# Editing an antibody Fv against mouse CEACAM5

The target was the Ig-like V-type domain of the mouse cell adhesion molecule CEACAM5.

Target sequence: GESVLLLVHNLPKNLQSLFWYKGVIAEEKSELIQHIIATSSSLPGPAHSGRETVYSNGSLLLQRVMQNDTGFYTLLTMSTDLKDEIAHVQLQ

Starting heavy (HC) and light (LC) chains, each numbered sequentially: VH: QVQLVQSGAEVKKPGASVKVSCKGSGYNAEVSSIHWVRQAPGQRLEWIGEIDFLYGDAKYNQKFKGRVTLTVDISASTAYMELSSLRSEDTAVYYCARSIHHGELGIWGQGTLVTVSS VL: DVVMTQSPLSLPVTPGEPASISCRSSQSLEYIYGRNYLNWYLQKPGQSPQLLIYGASIRQSGVPDRFSGSGSGTDFTLKISRVEAEDVGVYYCMQSYEYPYTFGQGTKVEIK

The predicted pose of the binder on its target:
């Protein structure tokens, strides 16, 4: 039932958007949440549970963590020149 | 520089097949799906299908059932569309486009004109 | 298949004046949490389509703020607050809610 903050360091400058996924593969069915930098707004994805919050620095807060929440999470970033980068974060 | 570069124009006879390539650069192919969209002269855009690079899973517009095959070569960052049993109404510009999110087609190739004439 | 209906199909405009394009879908494009799978593209003469708006209202990076999208469910609108000469071309709405993805007929915007 605790809250956990997933952090990724050294995010690219000039970000357009961020996508957080459950797992190591950034596939649509596993998308938790999309965050739009220009408007500071978020859009839930198909795997969204209502427990996710994305902050301005791109970090993901997951509330009321359960055992089935453990494992890898994937952050996909897209910059304003449309380049993308991937990072993985493990939740113990 | 993110871009998609397609193979050149093709002239085909009815009954033949055509294979159009779409080579990407400057993006992570593993998170991308490539969509194929065509536009016959004076007509609206028409979605043909999509394929993801990671699994090679394709989804097709049933209008083209049995005639279209989408494939990928991950190591070459290239997607292919093969359309068989060509008809004159298949004359169109064929585009590839990249999406990293639910059909939002953010980057488009330059288009490939396929002309089918008897 | 989801039918996408645009109006008008032809829109002659004077530079500096506003333009508005309607798109209607035969079924709701609204997903859980209020997300709408409706996108707008511009195809300028002789060019490939380019993404303008996604999620019904979110501008793609690099798209001028004179373009705005609105609507939800089955009724959507693209507005250009002050049309410029470079905005001529055919505008398409597209749904990505369910397969097969489908486009509207297109709205040809041209200078009169």
């Amino acid at each position: 039932g605790e809250s956990v903050l997933l952090l990724v360091h050294n995010l690219p400058k000039n970000l357009q958007s961020l996508f957080w996924y459950k797992g190591v593969i950034a596939e649509e069915k596993s998308e938790l949440i999309q965050h739009i930098i220009a408007t500071s707004s978020s859009l839930p994805g198909p795997a969204h549970s209502g427990r996710e919050t994305v902050y301005s620095n791109g970090s993901l807060l997951l509330q009321r963590v359960m055992q089935n929440d453990t494992g890898f999470y994937t952050l996909l970033t897209m910059s304003t020149d449309l380049k993308d980068e991937i990072a993985h974060v493990q939740l113990q | 520089q993110v871009q998609l570069v397609q193979s050149g124009a093709e002239v085909k006879k009815p009954g033949a097949s055509v294979k159009v390539s779409c080579k990407g650069s400057g993006y992570n192919a593993e998170v991308s799906s490539i969509h194929w969209v065509r536009q016959a002269p004076g007509q609206r855009l028409e979605w043909i299908g999509e394929i993801d690079f990671l699994y090679g899973d394709a989804k097709y517009n049933q209008k083209f059932k049995g005639r279209v095959t989408l494939t990928v070569d991950i190591s070459a960052s290239t997607a292919y569309m093969e359309l068989s049993s060509l008809r004159s109404e298949d004359t169109a510009v064929y585009y590839c486009a990249r999406s990293i999110h639910h059909g939002e087609l953010g980057i488009w190739g330059q288009g490939t004109l396929v002309t089918v004439s008897s | 298949d989801v039918v996408m209906t645009q109006s008008p199909l032809s829109l002659p405009v004077t530079p500096g004046e506003p333009a508005s394009i309607s798109c209607r879908s035969s079924q709701s494009l609204e997903y859980i949490y209020g997300r709408n799978y409706l996108n707008w593209y511009l195809q300028k003469p002789g060019q490939s389509p380019q993404l303008l708006i996604y999620g019904a209202s979110i501008r793609q990076s690099g798209v001028p703020d004179r373009f705005s999208g609105s609507g939800s469910g089955t009724d959507f609108t693209l507005k250009i607050s002050r049309v410029e000469a470079e905005d001529v071309g055919v505008y398409y709405c597209m749904q990505s809610y369910e397969y097969p993805y489908t486009f509207g007929q297109g709205t040809k915007v041209e200078i009169k």

All structures and binding outcomes here were predicted, and none came from measurement.

## Design 1

The edit HC H101→I replaced a CDR-H3 histidine that lay against target F19 and hydrogen-bonded to target E31. In its presence, predicted binding appeared greatly diminished. The complex could not be modelled reliably, but isoleucine's inability to form that hydrogen bond may have contributed. The starting Fv remained the template, the best design so far.

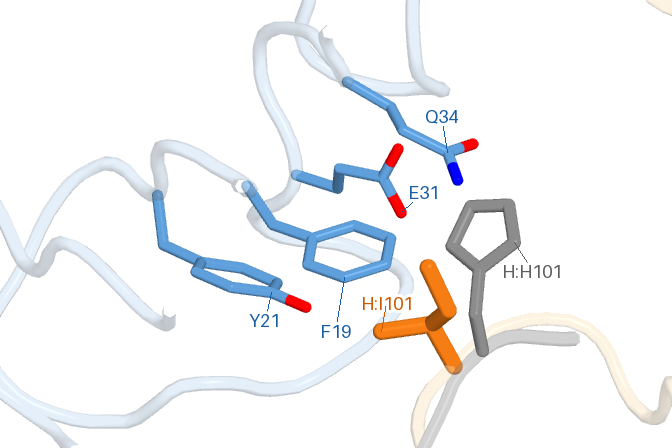
HC H101→I beside target F19, Y21, E31 and Q34, with the old side chain gray, the new one orange and target residues blue. In every panel, a dashed line is a polar contact in that particular model; the text goes by what most predictions agree on, which may be fewer bonds.

## Design 2

HC V31→F enlarged a CDR-H1 residue that touched target L76 and I86. Given this edit, the binder was expected to bind worse. Phenylalanine kept only the I86 contact, suggesting that this hydrophobic patch suited the smaller valine. The edit was dropped.

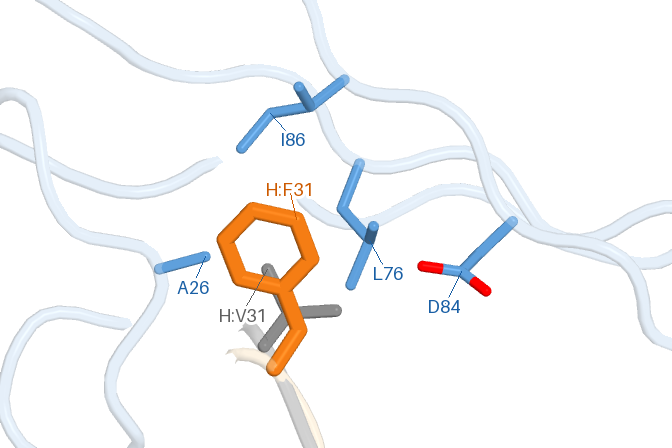
HC V31→F with target A26, L76, D84 and I86.

## Design 3

LC Y31→L + LC S61→L changed two loops. In CDR-L1, Y31 grazed target P46; in CDR-L2, S61 met target Q16 and T80 and hydrogen-bonded to the T80 backbone. Predicted affinity was flagged as sharply down.

LC L31 touched target G45, while LC L61 kept serine's neighbours without its hydrogen bond. Losing that hydroxyl was a plausible cost, although either edit could have been responsible. Neither was kept.

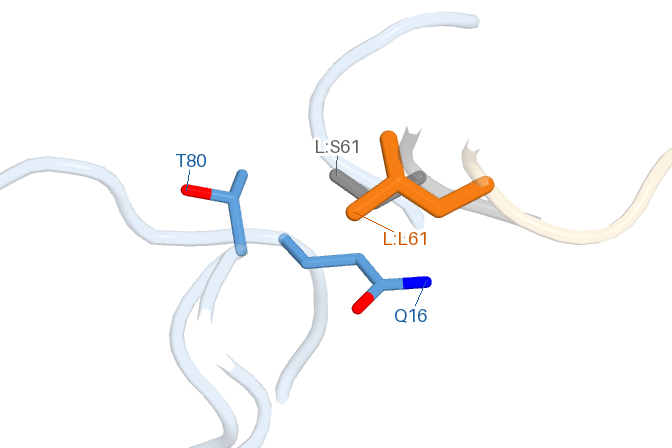
LC S61→L beside target Q16 and T80.

## Design 4

HC R98→S replaced the arginine at the base of CDR-H3 that formed a salt bridge with target D84. Once it was introduced, the modelled interaction weakened severely. No dependable pose emerged, but short, neutral serine presumably could not replace the charge pair. The template kept arginine.

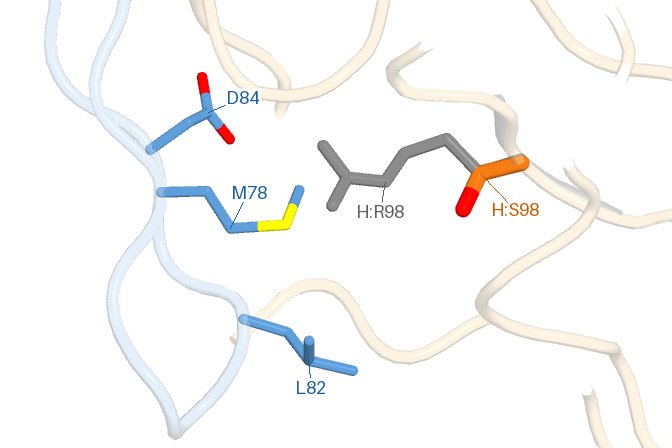
HC R98→S laid onto the template's pose, near target M78, L82 and D84.

## Design 5

HC Y55→F + HC H102→A altered a CDR-H2 tyrosine resting on target I25 and a CDR-H3 histidine hydrogen-bonded to target E28. With both present, predicted binding appeared essentially unaffected.

Phenylalanine preserved the I25 contact, while alanine only brushed E28. The tyrosine hydroxyl and the histidine's bond thus seemed dispensable in this template, which stayed unchanged.

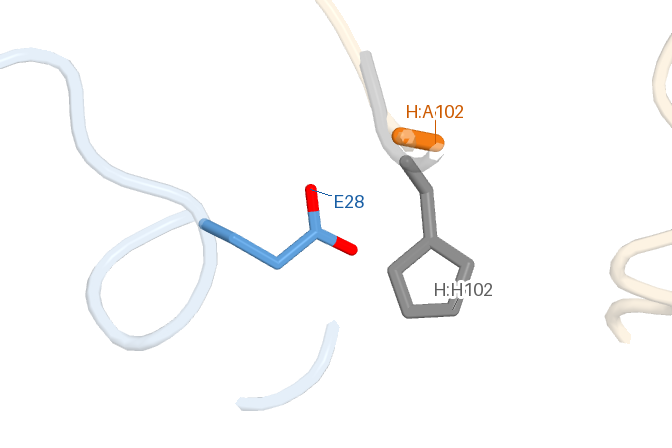
HC H102→A next to target E28.

## Design 6

LC Y37→K replaced a CDR-L1 tyrosine that had no consistent target contact. Given lysine there, the binder was predicted to bind far better.

LC K37 formed a salt bridge with target E28. LC I32 also reached target P46, while HC H101 lost its packing against target E31 but kept the hydrogen bond. The gain probably came from placing a positive charge beside an acidic side chain without giving up a contact at the edited position. This design became the template.

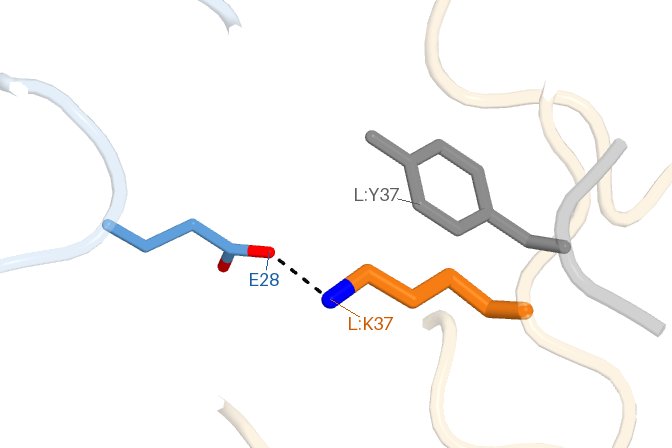
LC Y37→K next to target E28.

## Design 7

HC N28→Y + HC I100→Q changed two lightly engaged residues: N28 in CDR-H1 skimmed target D84, E85 and I86, and I100 in CDR-H3 skimmed target M78. Computed affinity fell steeply.

Tyrosine settled against target E85 and glutamine against target M78, while HC V2 lost target L82. A polar amide may have been costly on that hydrophobic surface, but its effect was not isolated. Both edits were discarded.

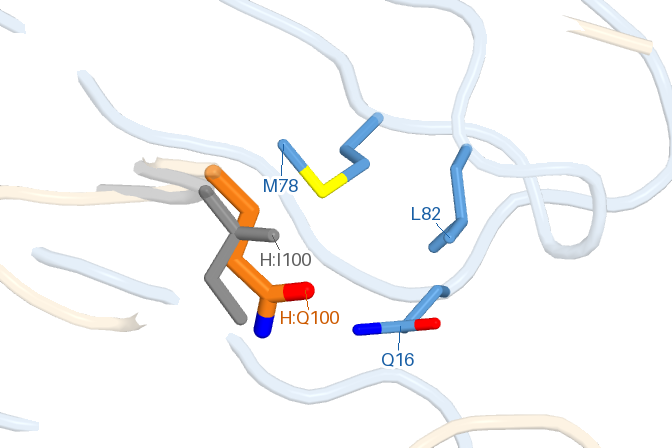
HC I100→Q among target Q16, M78 and L82.

## Design 8

HC H101→Y + HC H102→V replaced both CDR-H3 histidines. H101 touched target F19 and bonded to E31; H102 bonded to target Y21 and lay against E27 and E28. Once the pair was introduced, the predicted interaction weakened.

Tyrosine retained both partners and the hydrogen bond, whereas valine kept only E28. LC Y31 gained a bond to target E28, and LC I32 lost target P46. Preserving the E31 bond was apparently not enough to offset the other changes. The template stood.

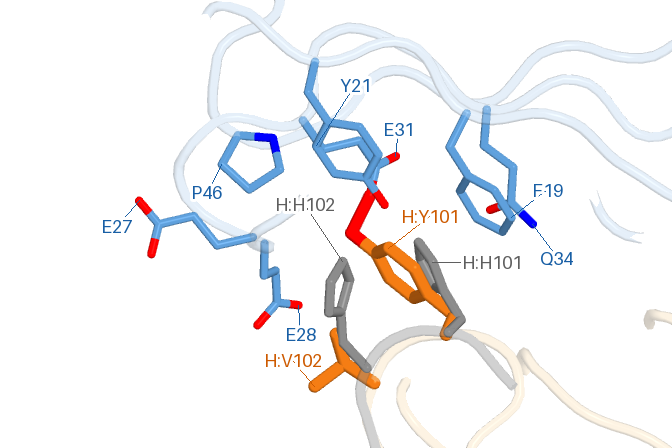
HC H101→Y + HC H102→V with target F19, Y21, E27, E28 and E31.

## Design 9

LC R35→L replaced a CDR-L1 arginine that formed a salt bridge with target E31, hydrogen-bonded to target Q34 and the P44 backbone, and leaned on L43. In its presence, modelled binding appeared diminished.

Leucine made only glancing contact with target L43. It probably lacked the reach, charge and hydrogen-bond donors that let arginine serve several partners, so arginine stayed.

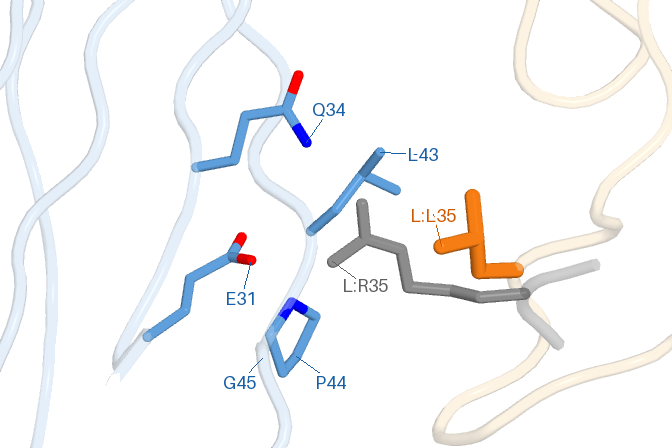
LC R35→L with target E31, Q34, L43 and P44.

## Design 10

HC Y55→M + LC I58→V changed a CDR-H2 residue now just grazing target I25 and a CDR-L2 residue resting on target I36. Given these edits, the binder was expected to bind worse.

Methionine found no stable partner, while valine still met I36. Reduced hydrophobic coverage was a possible cause, but these small contact changes did not clearly explain the loss. Neither edit was retained.

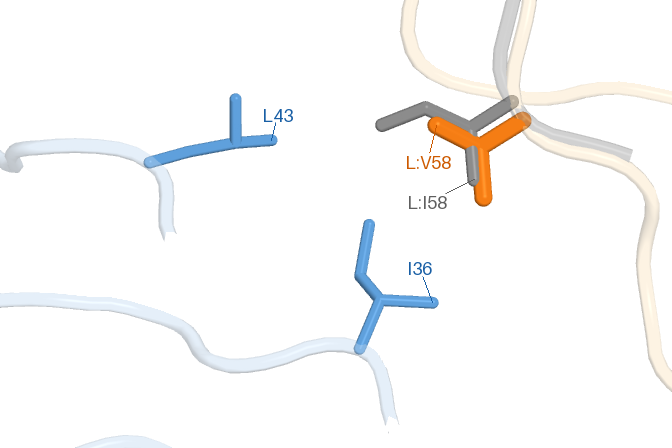
LC I58→V beside target I36 and L43.

## Design 11

LC Q60→L replaced a CDR-L2 glutamine in faint contact with target Q16 and L82. Predicted affinity was flagged as up.

Leucine nestled against target L82, which HC V2 no longer touched. New hydrogen bonds joined LC Y54 to target S17 and the LC S61 backbone to target Q16. A nonpolar side chain probably matched L82 better than an amide had. The edit joined LC K37 in the template.

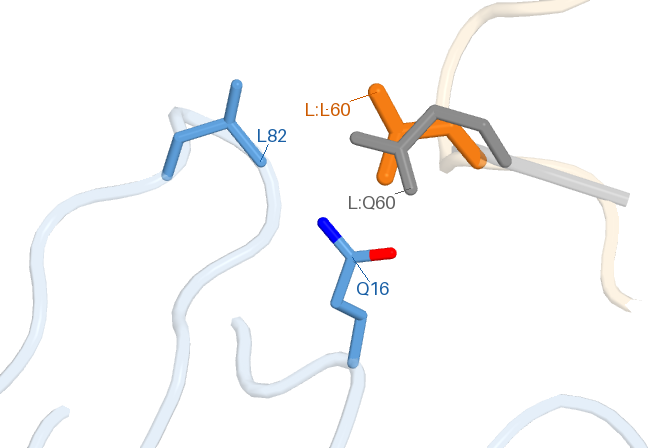
LC Q60→L with target Q16 and L82.

## Design 12

HC A58→P changed a CDR-H2 alanine with no lasting target contact. Once it was introduced, the computed interaction persisted about unaltered. Proline also stayed clear of the target, and the loop seemingly tolerated its restricted backbone. The edit was not carried forward.

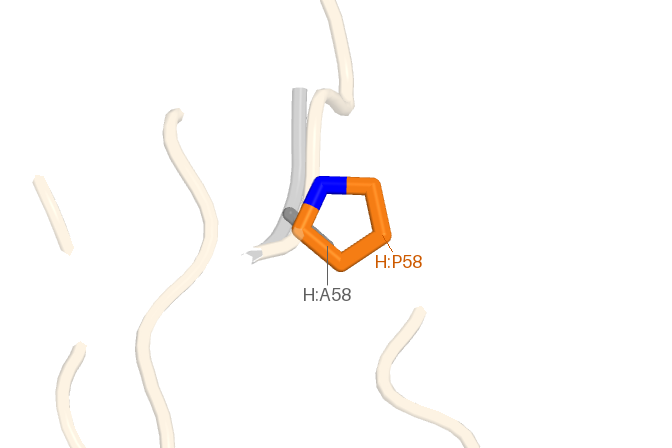
HC A58→P, with no target residue near enough to draw.

## Design 13

HC H101→L + LC I58→Q replaced the histidine engaging target F19 and E31 and the isoleucine touching target I36. With both present, predicted binding appeared greatly diminished.

Leucine kept F19 but lost the E31 bond, and glutamine merely brushed target I36 and L43. LC Y54 also lost its bonds to target S17 and Q34. Both a missing polar partner and poorer hydrophobic packing may have contributed. The template was unchanged.

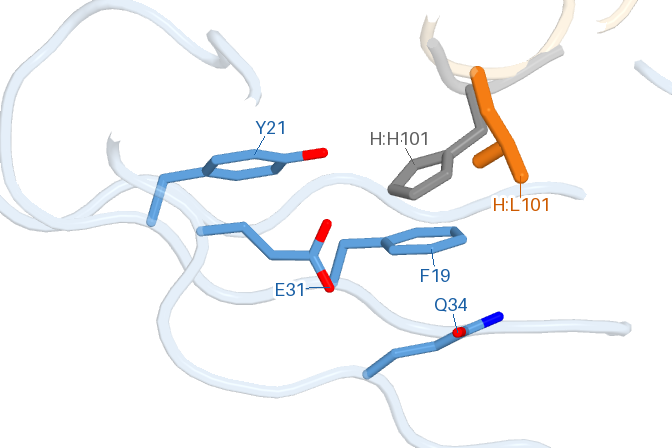
HC H101→L among target F19, Y21, E31 and Q34.

## Design 14

HC H101→V changed that same partner of target F19 and E31 on its own. Given valine, the binder was predicted to bind worse. Valine touched target F19 and M78 but could not hydrogen-bond to E31, suggesting that hydrophobic contact alone did not replace histidine's mixed character. Histidine was retained.

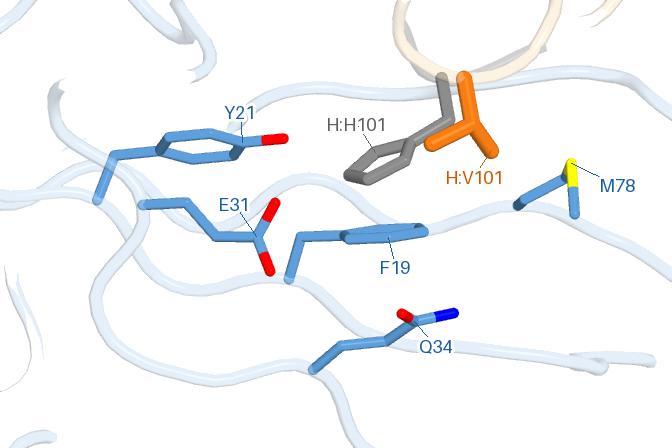
HC H101→V with target F19, E31 and M78.

## Design 15

LC Y54→F + LC L60→D altered a framework tyrosine hydrogen-bonded to target S17 and Q34, and the leucine covering target L82. Computed affinity dropped sharply.

Phenylalanine lost both bonds, and aspartate left L82, only grazing target Q16. Among other shifts, HC H102 exchanged its bond to target Y21 for one to E31. Uncovering L82 was a likely cost, consistent with design 11, though the missing hydroxyl may also have mattered. Both edits were dropped.

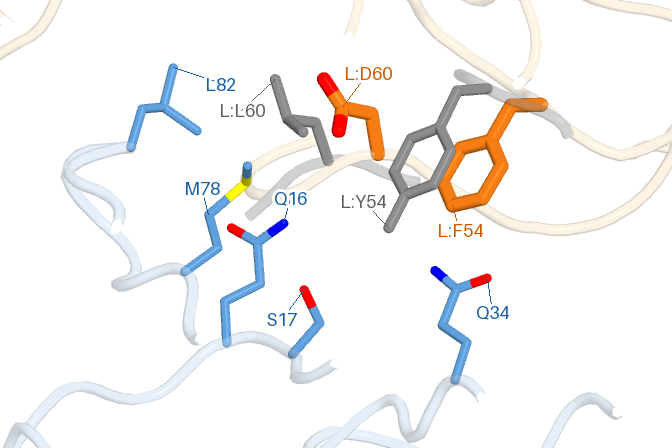
LC Y54→F + LC L60→D with target Q16, S17, Q34 and L82.

## Design 16

HC H102→Y + LC R35→W replaced the histidine beside target Y21, E27 and E28 and the arginine spanning target E31, Q34, L43 and P44. Once they were introduced, the modelled interaction weakened.

Tyrosine hydrogen-bonded to target Y21 and E31, but tryptophan kept only L43. LC Y54 traded its bonds to target S17 and Q34 for one to Q16. As in design 9, losing arginine's polar network was a plausible cause. The template stood.

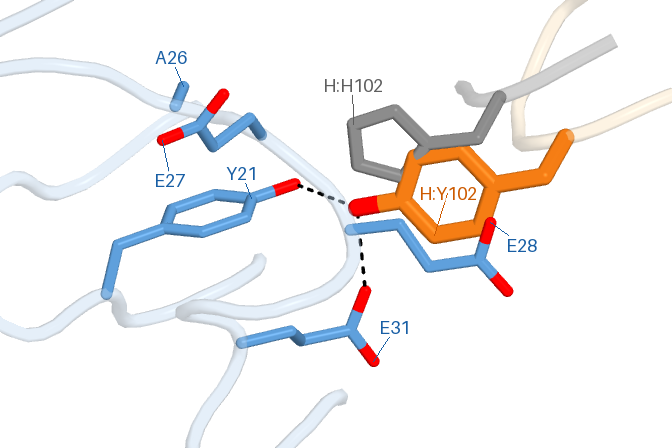
HC H102→Y near target Y21, E27, E28 and E31.

## Design 17

LC I32→V + LC S57→F changed a CDR-L1 isoleucine lying along target G45 and P46 and a CDR-L2 serine without a regular partner. In their presence, predicted binding appeared enhanced.

Valine kept both contacts and added target P44. Phenylalanine and neighbouring LC I58 both met target L43, although LC Y54 lost its bond to target S17. Broader hydrophobic coverage probably helped, but neither edit could be credited alone. Both entered the template.

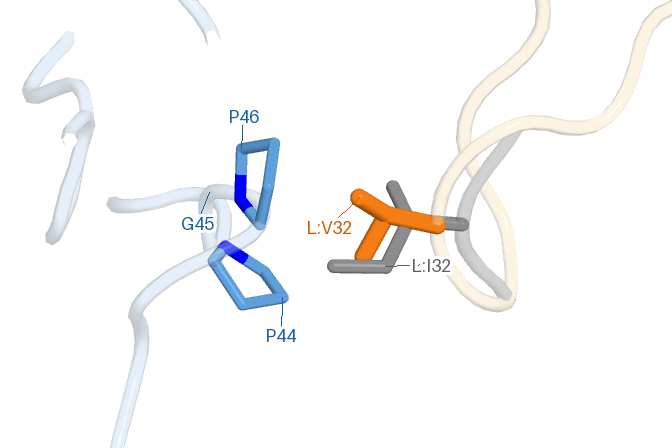
LC I32→V beside target P44, G45 and P46.

## The best design

Design 17 was the best overall, carrying LC I32→V + LC Y37→K + LC S57→F + LC Q60→L. Its interface was modelled with confidence, and it was predicted to bind far better than the starting Fv.

Final sequences: VH: QVQLVQSGAEVKKPGASVKVSCKGSGYNAEVSSIHWVRQAPGQRLEWIGEIDFLYGDAKYNQKFKGRVTLTVDISASTAYMELSSLRSEDTAVYYCARSIHHGELGIWGQGTLVTVSS VL: DVVMTQSPLSLPVTPGEPASISCRSSQSLEYVYGRNKLNWYLQKPGQSPQLLIYGAFIRLSGVPDRFSGSGSGTDFTLKISRVEAEDVGVYYCMQSYEYPYTFGQGTKVEIK

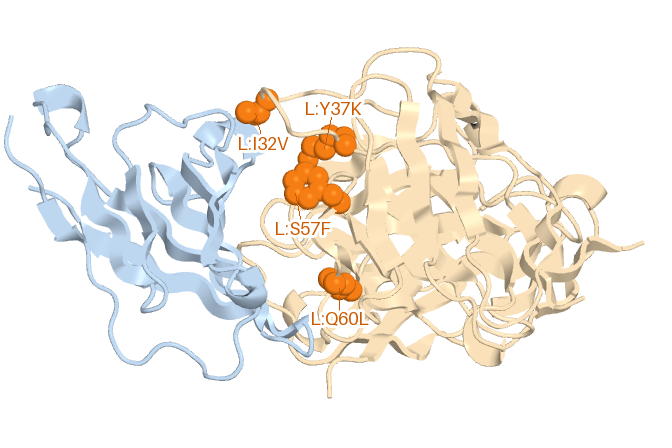
The whole final complex, with the target pale blue, the binder pale orange and side chains that differ from the start as orange spheres.

## What this target wants from a binder

The predictions favored positive side chains facing the target's acids: HC R98 at target D84, LC K37 at target E28 and LC R35 at target E31. At HC 101 they favored histidine, which combined contact with target F19 and a hydrogen bond to E31.

Around these polar anchors, they favored nonpolar side chains on hydrophobic patches, most clearly LC L60 on target L82 and compact HC V31 on target L76. Paired edits gave less direct support to LC V32 along target P44 to P46, LC F57 and I58 around target L43 and I36, HC I100 at target M78, and the hydroxyls of LC Y54 and S61.

The predictions argued against removing either arginine, putting aliphatic residues at HC 101 or placing a bulky ring at HC 31. More tentatively, they argued against polar or acidic side chains facing target I36, M78 and L82.